An antibody Fv against a winged helix DNA-binding protein

The surface covered by this antibody Fv is built from several helices, a loop rich in acidic residues and a small patch of strand. It belongs to a winged helix DNA-binding protein from Streptosporangiaceae. In the starting model, the heavy variable domain (VH) lies mainly over the helices, and the light variable domain (VL) mainly over the loop and strand. All structures are computed, and each gain or loss in binding is a prediction that no measurement has confirmed.

The target sequence is: MSDDDTRPGDTQPDGTASDRHGPGGTAADRDVPDRHGPELGVPELDPVIHAQARLRVVATLNVLPDGDEMAFNSMKQLLGMTAGNLSVHLTKLEDAGYVRINKTHRGRTPVTFVALTKRGRLAFEEYTKAVRALLDNAGGRP

The starting design is: VH: QVKLVESGGGVVQPGRSLRLSCEASGFTSSNDAMHWVRQAPGKGLEWVAVILLFTGLTYYADSVKGRFTISRDNSKNTVFMQMDSLRAEDTAVYYCHRLVHRGGYYFDYWGQGTLVTVSS VL: DIQMTQSPSTLSASVGDRVTITCRASQFISRSLAWYQQKPGKAPKLLIYKASNLQSGVPSRFSGSGSETHFTLTISSLQPDDVATYYCQESQGLSWTFGQGTKVEIK

Structure prediction before any mutation:
């Protein structure tokens, strides 16, 4: 164990969202009595942020001063995403209230800008706290 | 309060390597980024590179891409920059810089700088 | 890459004068611009973010304006403590380009 396990790269720590698989198999899956609701001591990861693409988007926007915008094309290039893929993820983030998308013009040229909302910034902060808590519980480490 | 301290600067010949460190102490957050900014003697500020502390994603200025590599050791609150194939134009004071958002406010932190001199 | 061009390179003024420094971006950067102050031998200090927002602890004689590609930093009444070099910096992406700097001196 060491920071070598957190090597630079585009992969975040595996937060074990897969711990939450349901038992397979019954037509009454929605009524399964093994309810493991969000109890004390088991932090849940925000599913909107807990996706590789959306985590990278939110973490990138979080570096900007509050209220600053990043151009869609700059974000696409920085993250190495296609325009369609980035657009889908931004829509999901916008639907959750985490980003604001500003479509405007510079002269006759349409331009799109993206900013992290206050709600999005807080949600990212809570996400990172939850990840740290899961890692601390799993290993008893800081 | 957060304090940033750079170290590892020195005098080296062209083509050689140096490794810079930036150690953060006090309050730390893993949600922000650490930037390296350099300033050649008598010249202006030049952005060099950034690491996003939570994800480990890195970005570099074209002038250093392929030669400089940032890494981090979050357990020691330290960011490193390995500088390979150094050139005379890399001579500068190197600053580490963080802009931290907390409670609706921004806190602007810079280290004192460490001097790198690349000369024959 | 975005280029940031400041003018003038050097400015001499008297205490109490109004001082204006301009910064031009080679591309549209909206309001994603910061101003930094640097005194000799010291690290830079943030003055203005988002083109016009004053950082906490910065005297109200400093102000910023502009959007898109043209920006200004104004010191309404120059004080001796304001002798420094001033830099604009774009934050449109993660590669934060600085202007070349403007040195402000007292006559």
């Amino acid at each position: 164990m060491s920071d070598d396990d957190t090597r630079p790269g585009d992969t975040q720590p595996d937060g074990t969202a897969s711990d939450r698989h349901g038992p397979g198999g019954t037509a009454a899956d929605r009524d399964v009595p093994d309810r493991h609701g969000p109890e004390l001591g088991v932090p849940e990861l925000d599913p909107v942020i807990h996706a590789q693409a959306r985590l990278r988007v939110v973490a990138t926007l979080n570096v900007l001063p509050d209220g600053d915008e990043m151009a869609f094309n700059s974000m696409k290039q920085l993250l190495g995403m296609t325009a369609g893929n980035l657009s889908v993820h931004l829509t999901k983030l916008e639907d959750a209230g985490y980003v604001r998308i500003n479509k405007t013009h510079r002269g006759r040229t349409p331009v799109t800008f993206v900013a992290l909302t206050k709600r999005g910034r807080l949600a990212f902060e809570e996400y990172t706290k939850a990840v740290r808590a899961l890692l601390d519980n799993a290993g008893g480490r800081p | 309060q957060v304090k940033l301290v750079e170290s590892g600067g020195g005098v080296v010949q062209p083509g050689r390597s140096l490794r810079l460190s930036c150690e953060a102490s006090g309050f730390t957050s893993s949600n922000d980024a650490m930037h390296w900014v350099r300033q050649a003697p008598g010249k202006g500020l030049e952005w060099v590179a950034v690491i996003l502390l939570f994800t480990g994603l890195t970005y570099y200025a074209d002038s250093v891409k392929g030669r400089f590599t940032i890494s981090r050791d979050n357990s020691k609150n330290t960011v490193f920059m390995q500088m390979d194939s150094l050139r005379a134009e890399d001579t500068a004071v190197y600053y580490c810089h963080r802009l931290v958002h907390r409670g609706g406010y921004y806190f602007d932190y810079w280290g004192q700088g460490t001097l790198v001199t690349v000369s024959s | 890459d975005i280029q940031m061009t400041q003018s003038p390179s050097t400015l001499s003024a008297s205490v109490g004068d109004r001082v204006t420094i301009t910064c031009r971006a080679s591309q549209f950067i909206s309001r994603s611009l910061a101003w930094y102050q640097q005194k000799p031998g010291k690290a830079p200090k943030l003055l203005i973010y988002k083109a016009s927002n004053l950082q906490s602890g910065v005297p109200s004689r400093f102000s910023g304006s502009g959007s898109e590609t043209h920006f200004t930093l104004t010191i309404s009444s120059l004080q001796p403590d304001d002798v420094a070099t001033y830099y604009c910096q774009e934050s449109q992406g993660l590669s934060w380009t600085f202007g070349q700097g403007t040195k402000v001196e007292i006559k």

Numbering is sequential along each chain and follows no antibody scheme. Binder residues are marked VH or VL, and unmarked residues belong to the target. Each mutant is made from and compared with the parent, the best design up to that point.

Changing VL leucine 94 to glutamate gives a mutant that scores far below the parent. The leucine, in CDR-L3, rests against Thr60 and Val63 on a target helix, whereas the mutant cannot be placed reliably on the target. A likely reason is the cost of burying a carboxylate against a largely nonpolar patch. The leucine stays.

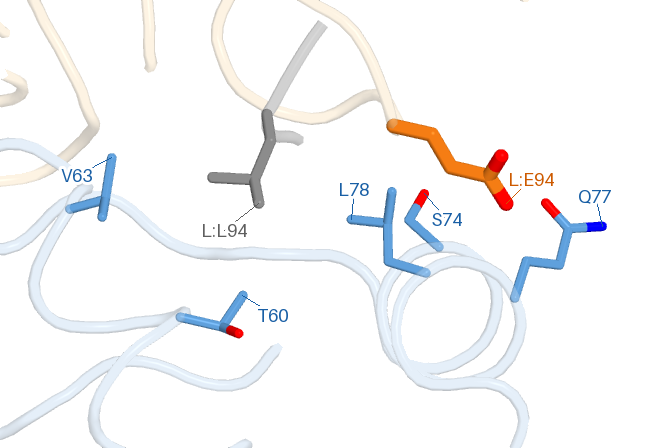
VL leucine 94 to glutamate is overlaid on the parent's pose near Thr60, Val63 and Leu78, with the old side chain gray, the new one orange and target residues blue. In every panel, a dashed line is a polar contact in that particular model; a bond that most other predictions lack is treated as absent in the text.

With VL serine 91 to threonine, the ranking is essentially unchanged. The serine's hydrogen bond to Asp68 gives way to glancing contact with Leu64 and Asp68. Elsewhere, VH His101 gains packing with Pro65 and VL Gln92 with Met70, while VH Phe54 leaves Leu55 and VH Tyr106 loses its bond to the Asp66 backbone. These effects appear to cancel, and the parent is kept.

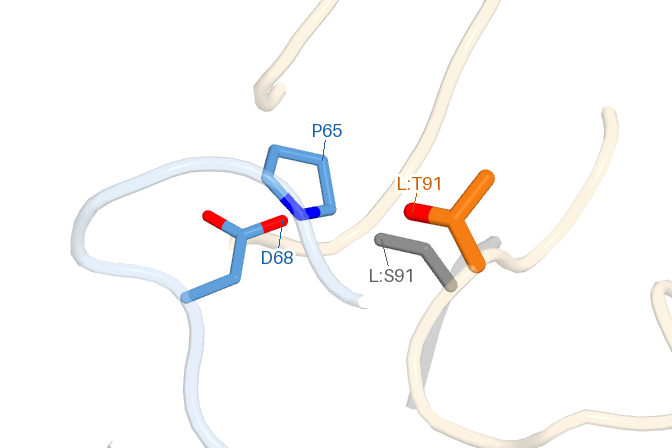
VL serine 91 to threonine is shown beside Pro65 and Asp68.

When VH alanine 33 to proline is combined with VL phenylalanine 28 to tyrosine, the modelled interface deteriorates sharply. In the parent, the CDR-H1 alanine sits against Val63, and the CDR-L1 phenylalanine lies on Arg106 and Phe113. The mutant has no dependable pose. Proline may distort its loop, or the added hydroxyl may fit poorly against the strand, but the two effects cannot be separated. Neither change is kept.

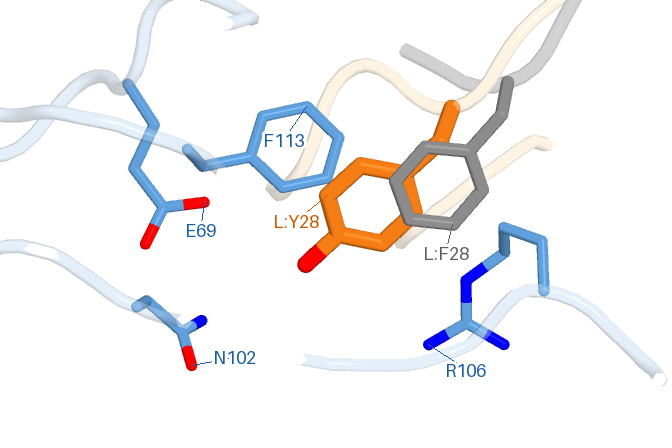
VL phenylalanine 28 to tyrosine is overlaid on the parent's pose near Arg106 and Phe113.

VH phenylalanine 54 to arginine scores about level with the parent. This CDR-H2 ring occupies a hydrophobic patch formed by Leu55, Phe124, Tyr127, Thr128 and Val131. Arginine keeps contact with Phe124 and Thr128 and hydrogen-bonds to the latter, but brings its positive charge close to Arg132. As the pose shifts, VH Asn31 loses its bonds to Asn62 and Thr128, while VH Tyr59 gains a bond to Thr60 and packing with Leu79. The long arginine side chain may partly substitute for the ring, with new contacts making up the rest. Phenylalanine is retained.

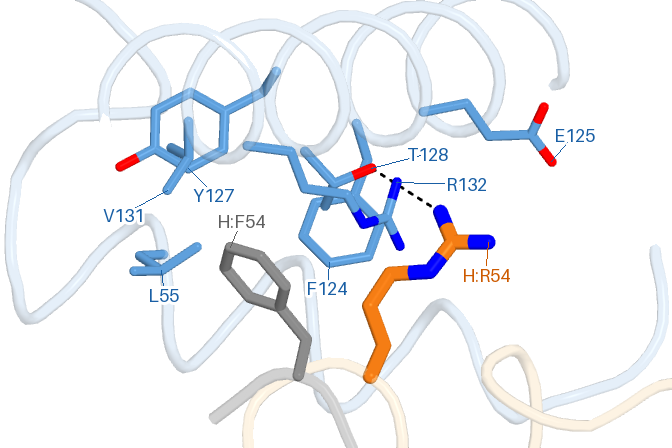
VH phenylalanine 54 to arginine is shown among Leu55, Phe124, Thr128 and Arg132.

A mutant carrying VH serine 30 to lysine and VH phenylalanine 54 to tyrosine ranks lower. The serine hydrogen-bonds to Arg132, whereas the lysine finds no lasting partner. In a shifted pose, the tyrosine still meets Phe124, Tyr127 and Thr128 but no longer Leu55 or Val131. Either charge repulsion from Arg132 or a hydroxyl in the hydrophobic patch could be responsible, and both changes are dropped.

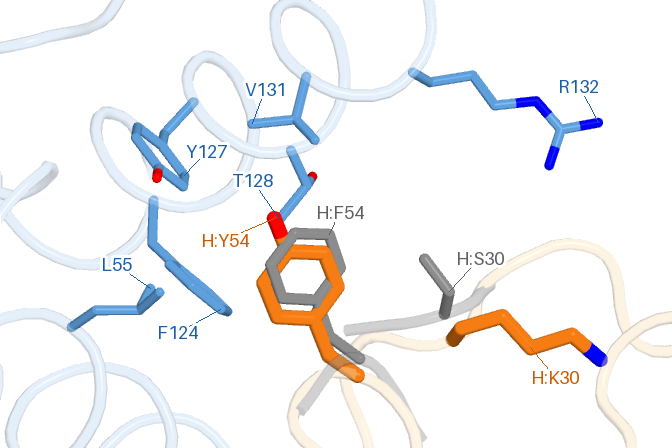
VH serine 30 to lysine and VH phenylalanine 54 to tyrosine are shown with Leu55, Tyr127, Val131 and Arg132.

VL glycine 93 to tyrosine scores above the parent. The CDR-L3 glycine only grazes Leu64 and Met70, while the tyrosine lies against Ala71 and hydrogen-bonds through its backbone to Ser74. The pose adjusts so that VL Gln92 and Ala71 bond backbone to backbone, VL Ser32 meets Asp68, and VL Leu94 exchanges Val63 for Leu78. The ring probably fills unused space and helps to seat the loop. This mutant becomes the parent.

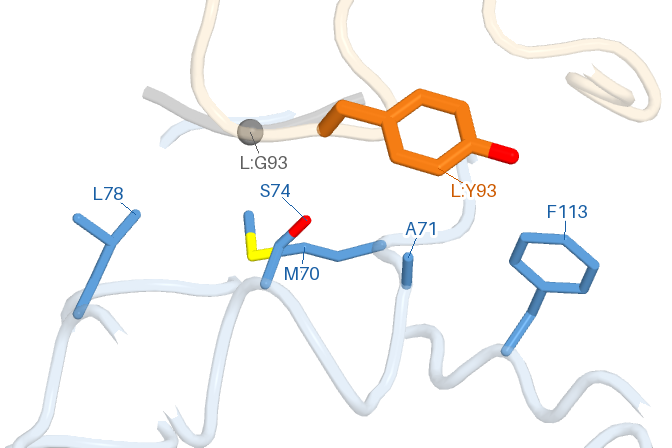
VL glycine 93 to tyrosine is shown with Met70, Ala71 and Ser74.

On changing VH alanine 33 to glutamine, the design ranks far lower. The alanine's methyl group touches Val63, and with glutamine no trustworthy pose emerges. The space seems too tight for a long polar side chain, and alanine remains.

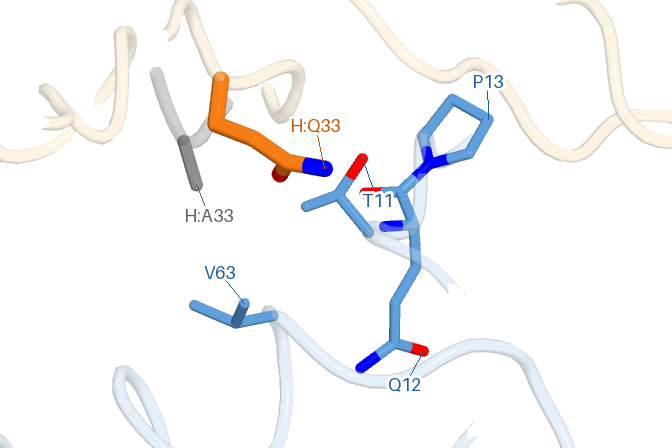
VH alanine 33 to glutamine is drawn with Thr11, Gln12, Pro13 and Val63.

VL glutamine 92 to asparagine leaves the ranking about where it was. Glutamine lies against Glu69, Met70 and Phe113. In a shifted pose, the shorter amide keeps only Phe113 among these packing partners but adds a hydrogen bond to the Glu69 backbone. The main-chain bond with Ala71 survives, which may explain the tolerance. The change is not adopted.

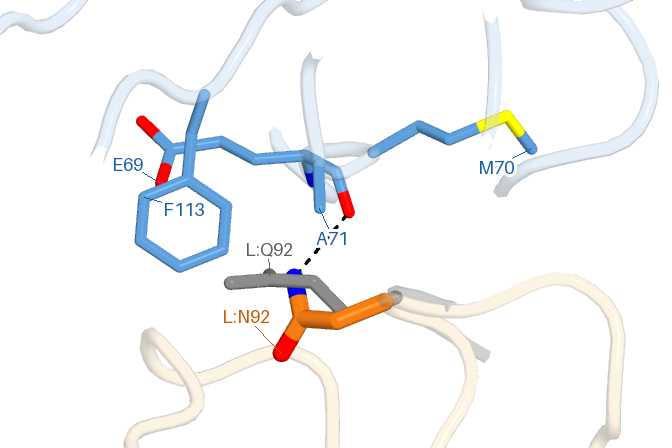
VL glutamine 92 to asparagine is shown beside Glu69, Met70, Ala71 and Phe113.

The modelled interface deteriorates with VL tyrosine 93 to histidine. Packing against Ala71 and the backbone bond to Ser74 both fade to marginal contact, although the pose moves and VH His101 now reaches Asp66. Like glycine before it, the smaller, more polar ring seems unable to seat this loop as tyrosine does. Tyrosine is kept.

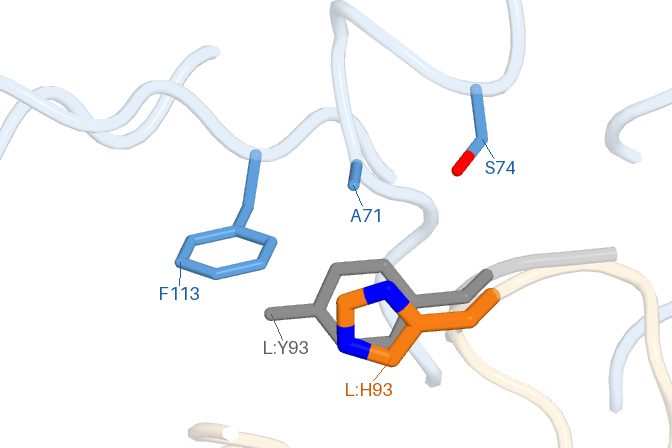
VL tyrosine 93 to histidine is shown with Ala71, Ser74 and Phe113.

VH alanine 33 to leucine scores far below the parent. The close fit against Val63 again gives way to a complex that cannot be modelled with confidence. Since nonpolar leucine fares as poorly as polar glutamine, size is a more likely cause than polarity. The parent stands.

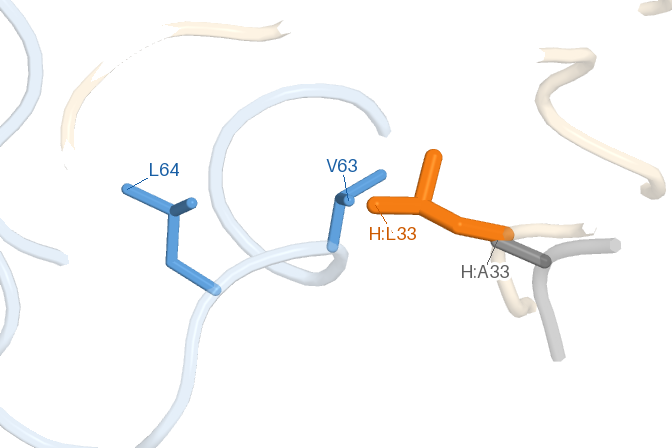
VH alanine 33 to leucine is overlaid on the parent's pose beside Val63 and Leu64.

Changing VH tyrosine 106 to asparagine makes no clear difference to the ranking. The CDR-H3 tyrosine covers Pro65 and hydrogen-bonds to both the backbone and side chain of Asp66, whereas asparagine only brushes these residues. The pose shifts, VH Leu52 loses Ala59, and VL Leu94 trades Thr60 and Met70 for Gln77. The contacts do not explain why these losses cost so little. Tyrosine stays in place.

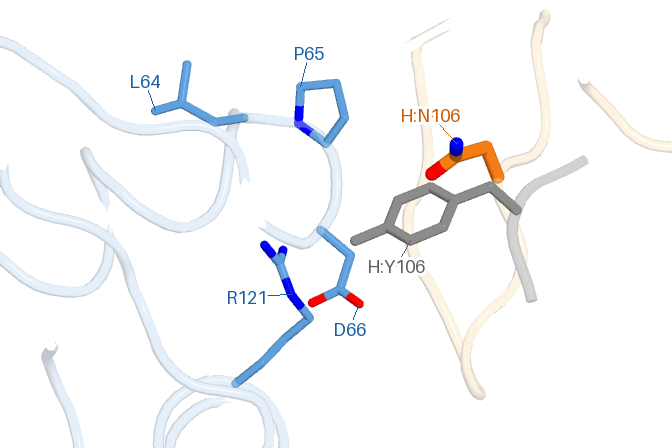
VH tyrosine 106 to asparagine is shown near Pro65, Asp66 and Arg121.

The mutant with VH tyrosine 59 to tryptophan ranks higher. The CDR-H2 tyrosine hydrogen-bonds to Thr60 and rests on Thr60 and Leu78. Tryptophan keeps only Leu78, and both VH Leu52 and VL Leu94 also lose contact with Thr60. The broader indole may cover the nonpolar leucine more effectively, although the contacts alone do not account for the gain. The change is carried forward.

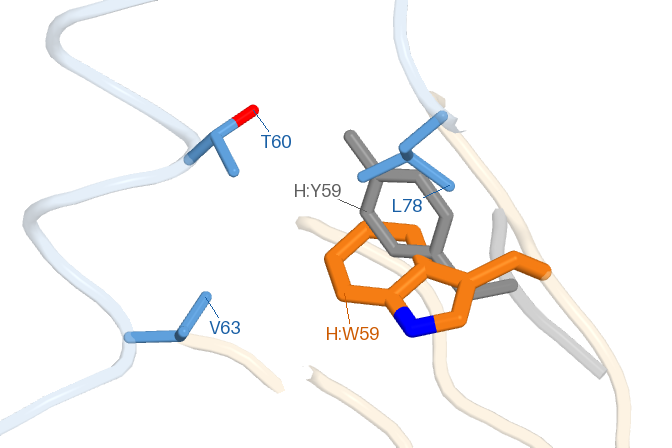
VH tyrosine 59 to tryptophan is shown with Thr60, Val63 and Leu78, the old binder overlaid on the new pose.

With VH phenylalanine 54 to glutamine, the modelled interface deteriorates severely. The parent's ring sits among Leu55, Phe124, Tyr127, Thr128 and Val131, while the mutant finds no reliable placement. Loss of aromaticity is an incomplete explanation, because arginine is tolerated here in an earlier parent. Glutamine may offer too little packing surface, having neither the ring nor the reach of arginine. The change is discarded.

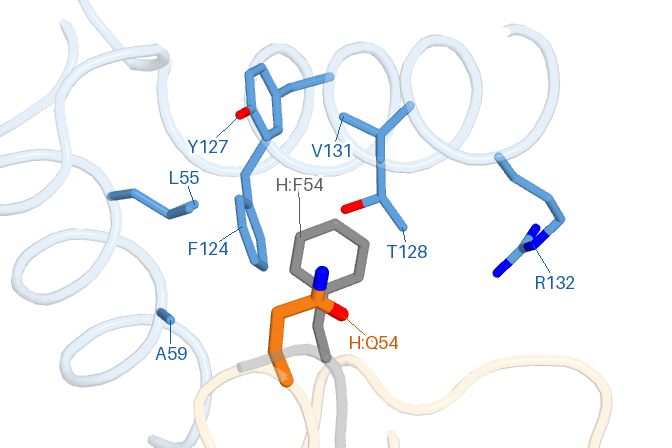
VH phenylalanine 54 to glutamine is drawn with Leu55, Phe124, Tyr127, Thr128 and Val131.

VH phenylalanine 27 to lysine ranks lower than the parent. Neither residue makes a persistent contact with the target, yet the pose moves, VL Tyr93 loses its backbone bond to Ser74, and VL Ser91 gains a bond to Asp68. A phenylalanine here commonly supports the fold of CDR-H1, so the effect is plausibly indirect. Phenylalanine is retained.

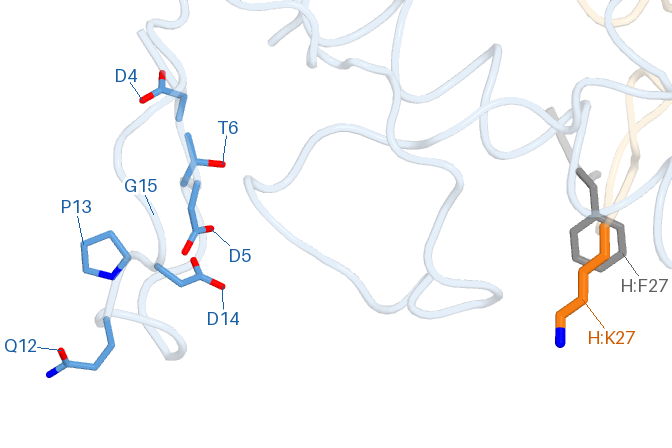
VH phenylalanine 27 to lysine is drawn with Asp4, Asp5, Gln12 and Pro13.

Together, VH serine 30 to leucine and VL serine 32 to threonine score above the parent. VH Ser30 only skims Arg132 in this parent, whereas leucine packs against it, presumably along the nonpolar part of the side chain. In CDR-L1, threonine preserves the serine's contact with Asp68 and its bond to the Glu69 backbone, and also reaches Leu64. The pose shifts, bringing VH Asn31 onto Glu125 and VH Leu57 onto Leu78. Both changes add nonpolar surface, but neither can be credited alone. The pair passes into the new parent.

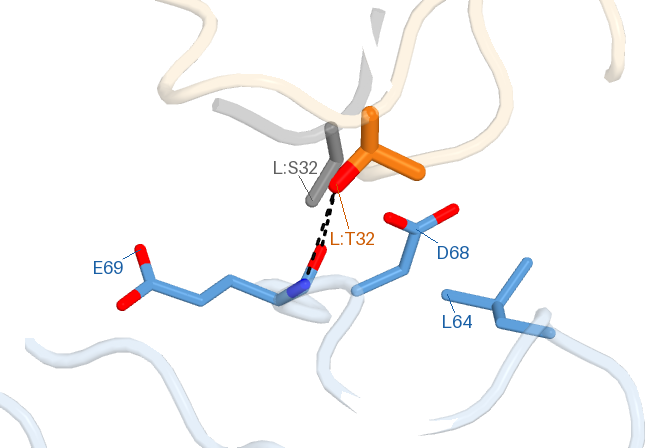
VL serine 32 to threonine is shown beside Leu64, Asp68 and Glu69.

The modelled interface improves with VL tryptophan 96 to phenylalanine. This CDR-L3 tryptophan contacts Val63, while phenylalanine contacts both Val63 and Leu64, and VH Trp59 now meets Val63 too. The smaller ring may allow the two domains to settle more closely around this nonpolar spot. The mutant becomes the parent.

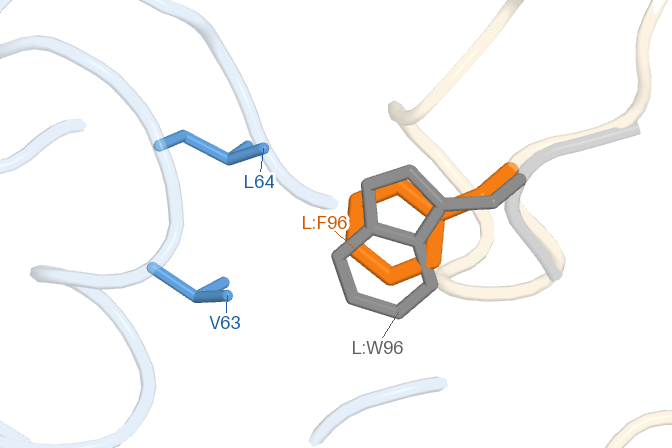
VL tryptophan 96 to phenylalanine is shown against Val63 and Leu64.

VH leucine 57 to valine ranks on a par with the parent. The CDR-H2 leucine leans on Leu78, which the shorter valine scarcely reaches in a shifted pose. The contact may be dispensable because VH Trp59 also covers Leu78. Leucine is kept.

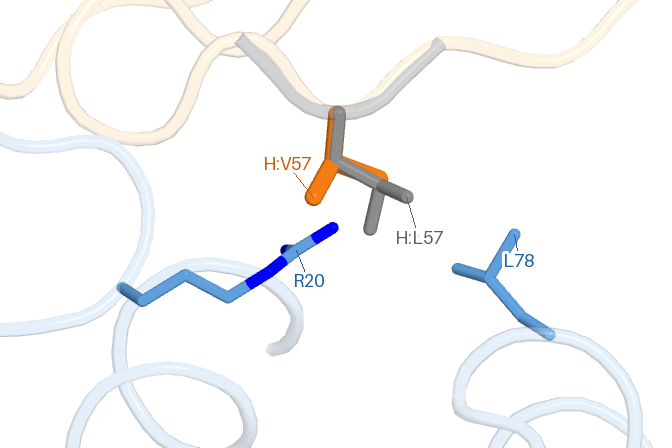
VH leucine 57 to valine is shown with Arg20 and Leu78, the old binder overlaid on the new pose.

The best design overall combines VH serine 30 to leucine, VH tyrosine 59 to tryptophan, VL serine 32 to threonine, VL glycine 93 to tyrosine and VL tryptophan 96 to phenylalanine. It ranks far higher than the starting design, and its interface is predicted with confidence.

Its sequence is: VH: QVKLVESGGGVVQPGRSLRLSCEASGFTSLNDAMHWVRQAPGKGLEWVAVILLFTGLTWYADSVKGRFTISRDNSKNTVFMQMDSLRAEDTAVYYCHRLVHRGGYYFDYWGQGTLVTVSS VL: DIQMTQSPSTLSASVGDRVTITCRASQFISRTLAWYQQKPGKAPKLLIYKASNLQSGVPSRFSGSGSETHFTLTISSLQPDDVATYYCQESQYLSFTFGQGTKVEIK

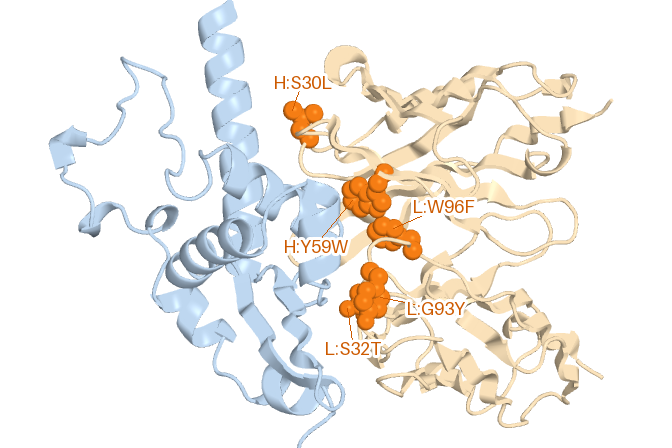
The whole final complex is shown with the target pale blue, the binder pale orange and the side chains that differ from the start as orange spheres.

Over the helices of this target, the predictions favor nonpolar side chains of well-matched size. VH Phe54 fills the patch around Leu55, Tyr127, Thr128 and Val131, with VH Asn31 packed nearby and bonded to Asn62. VH Leu52, VH Trp59 and VL Phe96 gather around Val63, the larger ring being preferred at VH 59 and the smaller at VL 96. Tyrosine is favored at VL 93, against Ala71 and Ser74. Leucine at VH 30 and threonine at VL 32 are supported only as a pair.

Along the acidic loop, the model places hydrogen-bond donors from VL Ser30, VL Thr32, VL Lys50 and VH Tyr106, often against the target backbone. VH His101 bonds to Arg121 and Glu125, and VL Phe28 covers Arg106 and Phe113. A modelled contact is not always a requirement, since VL 91, VL 92, VH 57 and VH 106 each accept a substitute with little effect.

The predictions argue against a negative charge at VL 94, histidine or glycine at VL 93, lysine at VH 27 and glutamine at VH 54, where arginine is tolerated but brings no gain. They also favor keeping VH 33 as small as alanine, since bulkier side chains beside Val63 fare badly whether polar or nonpolar.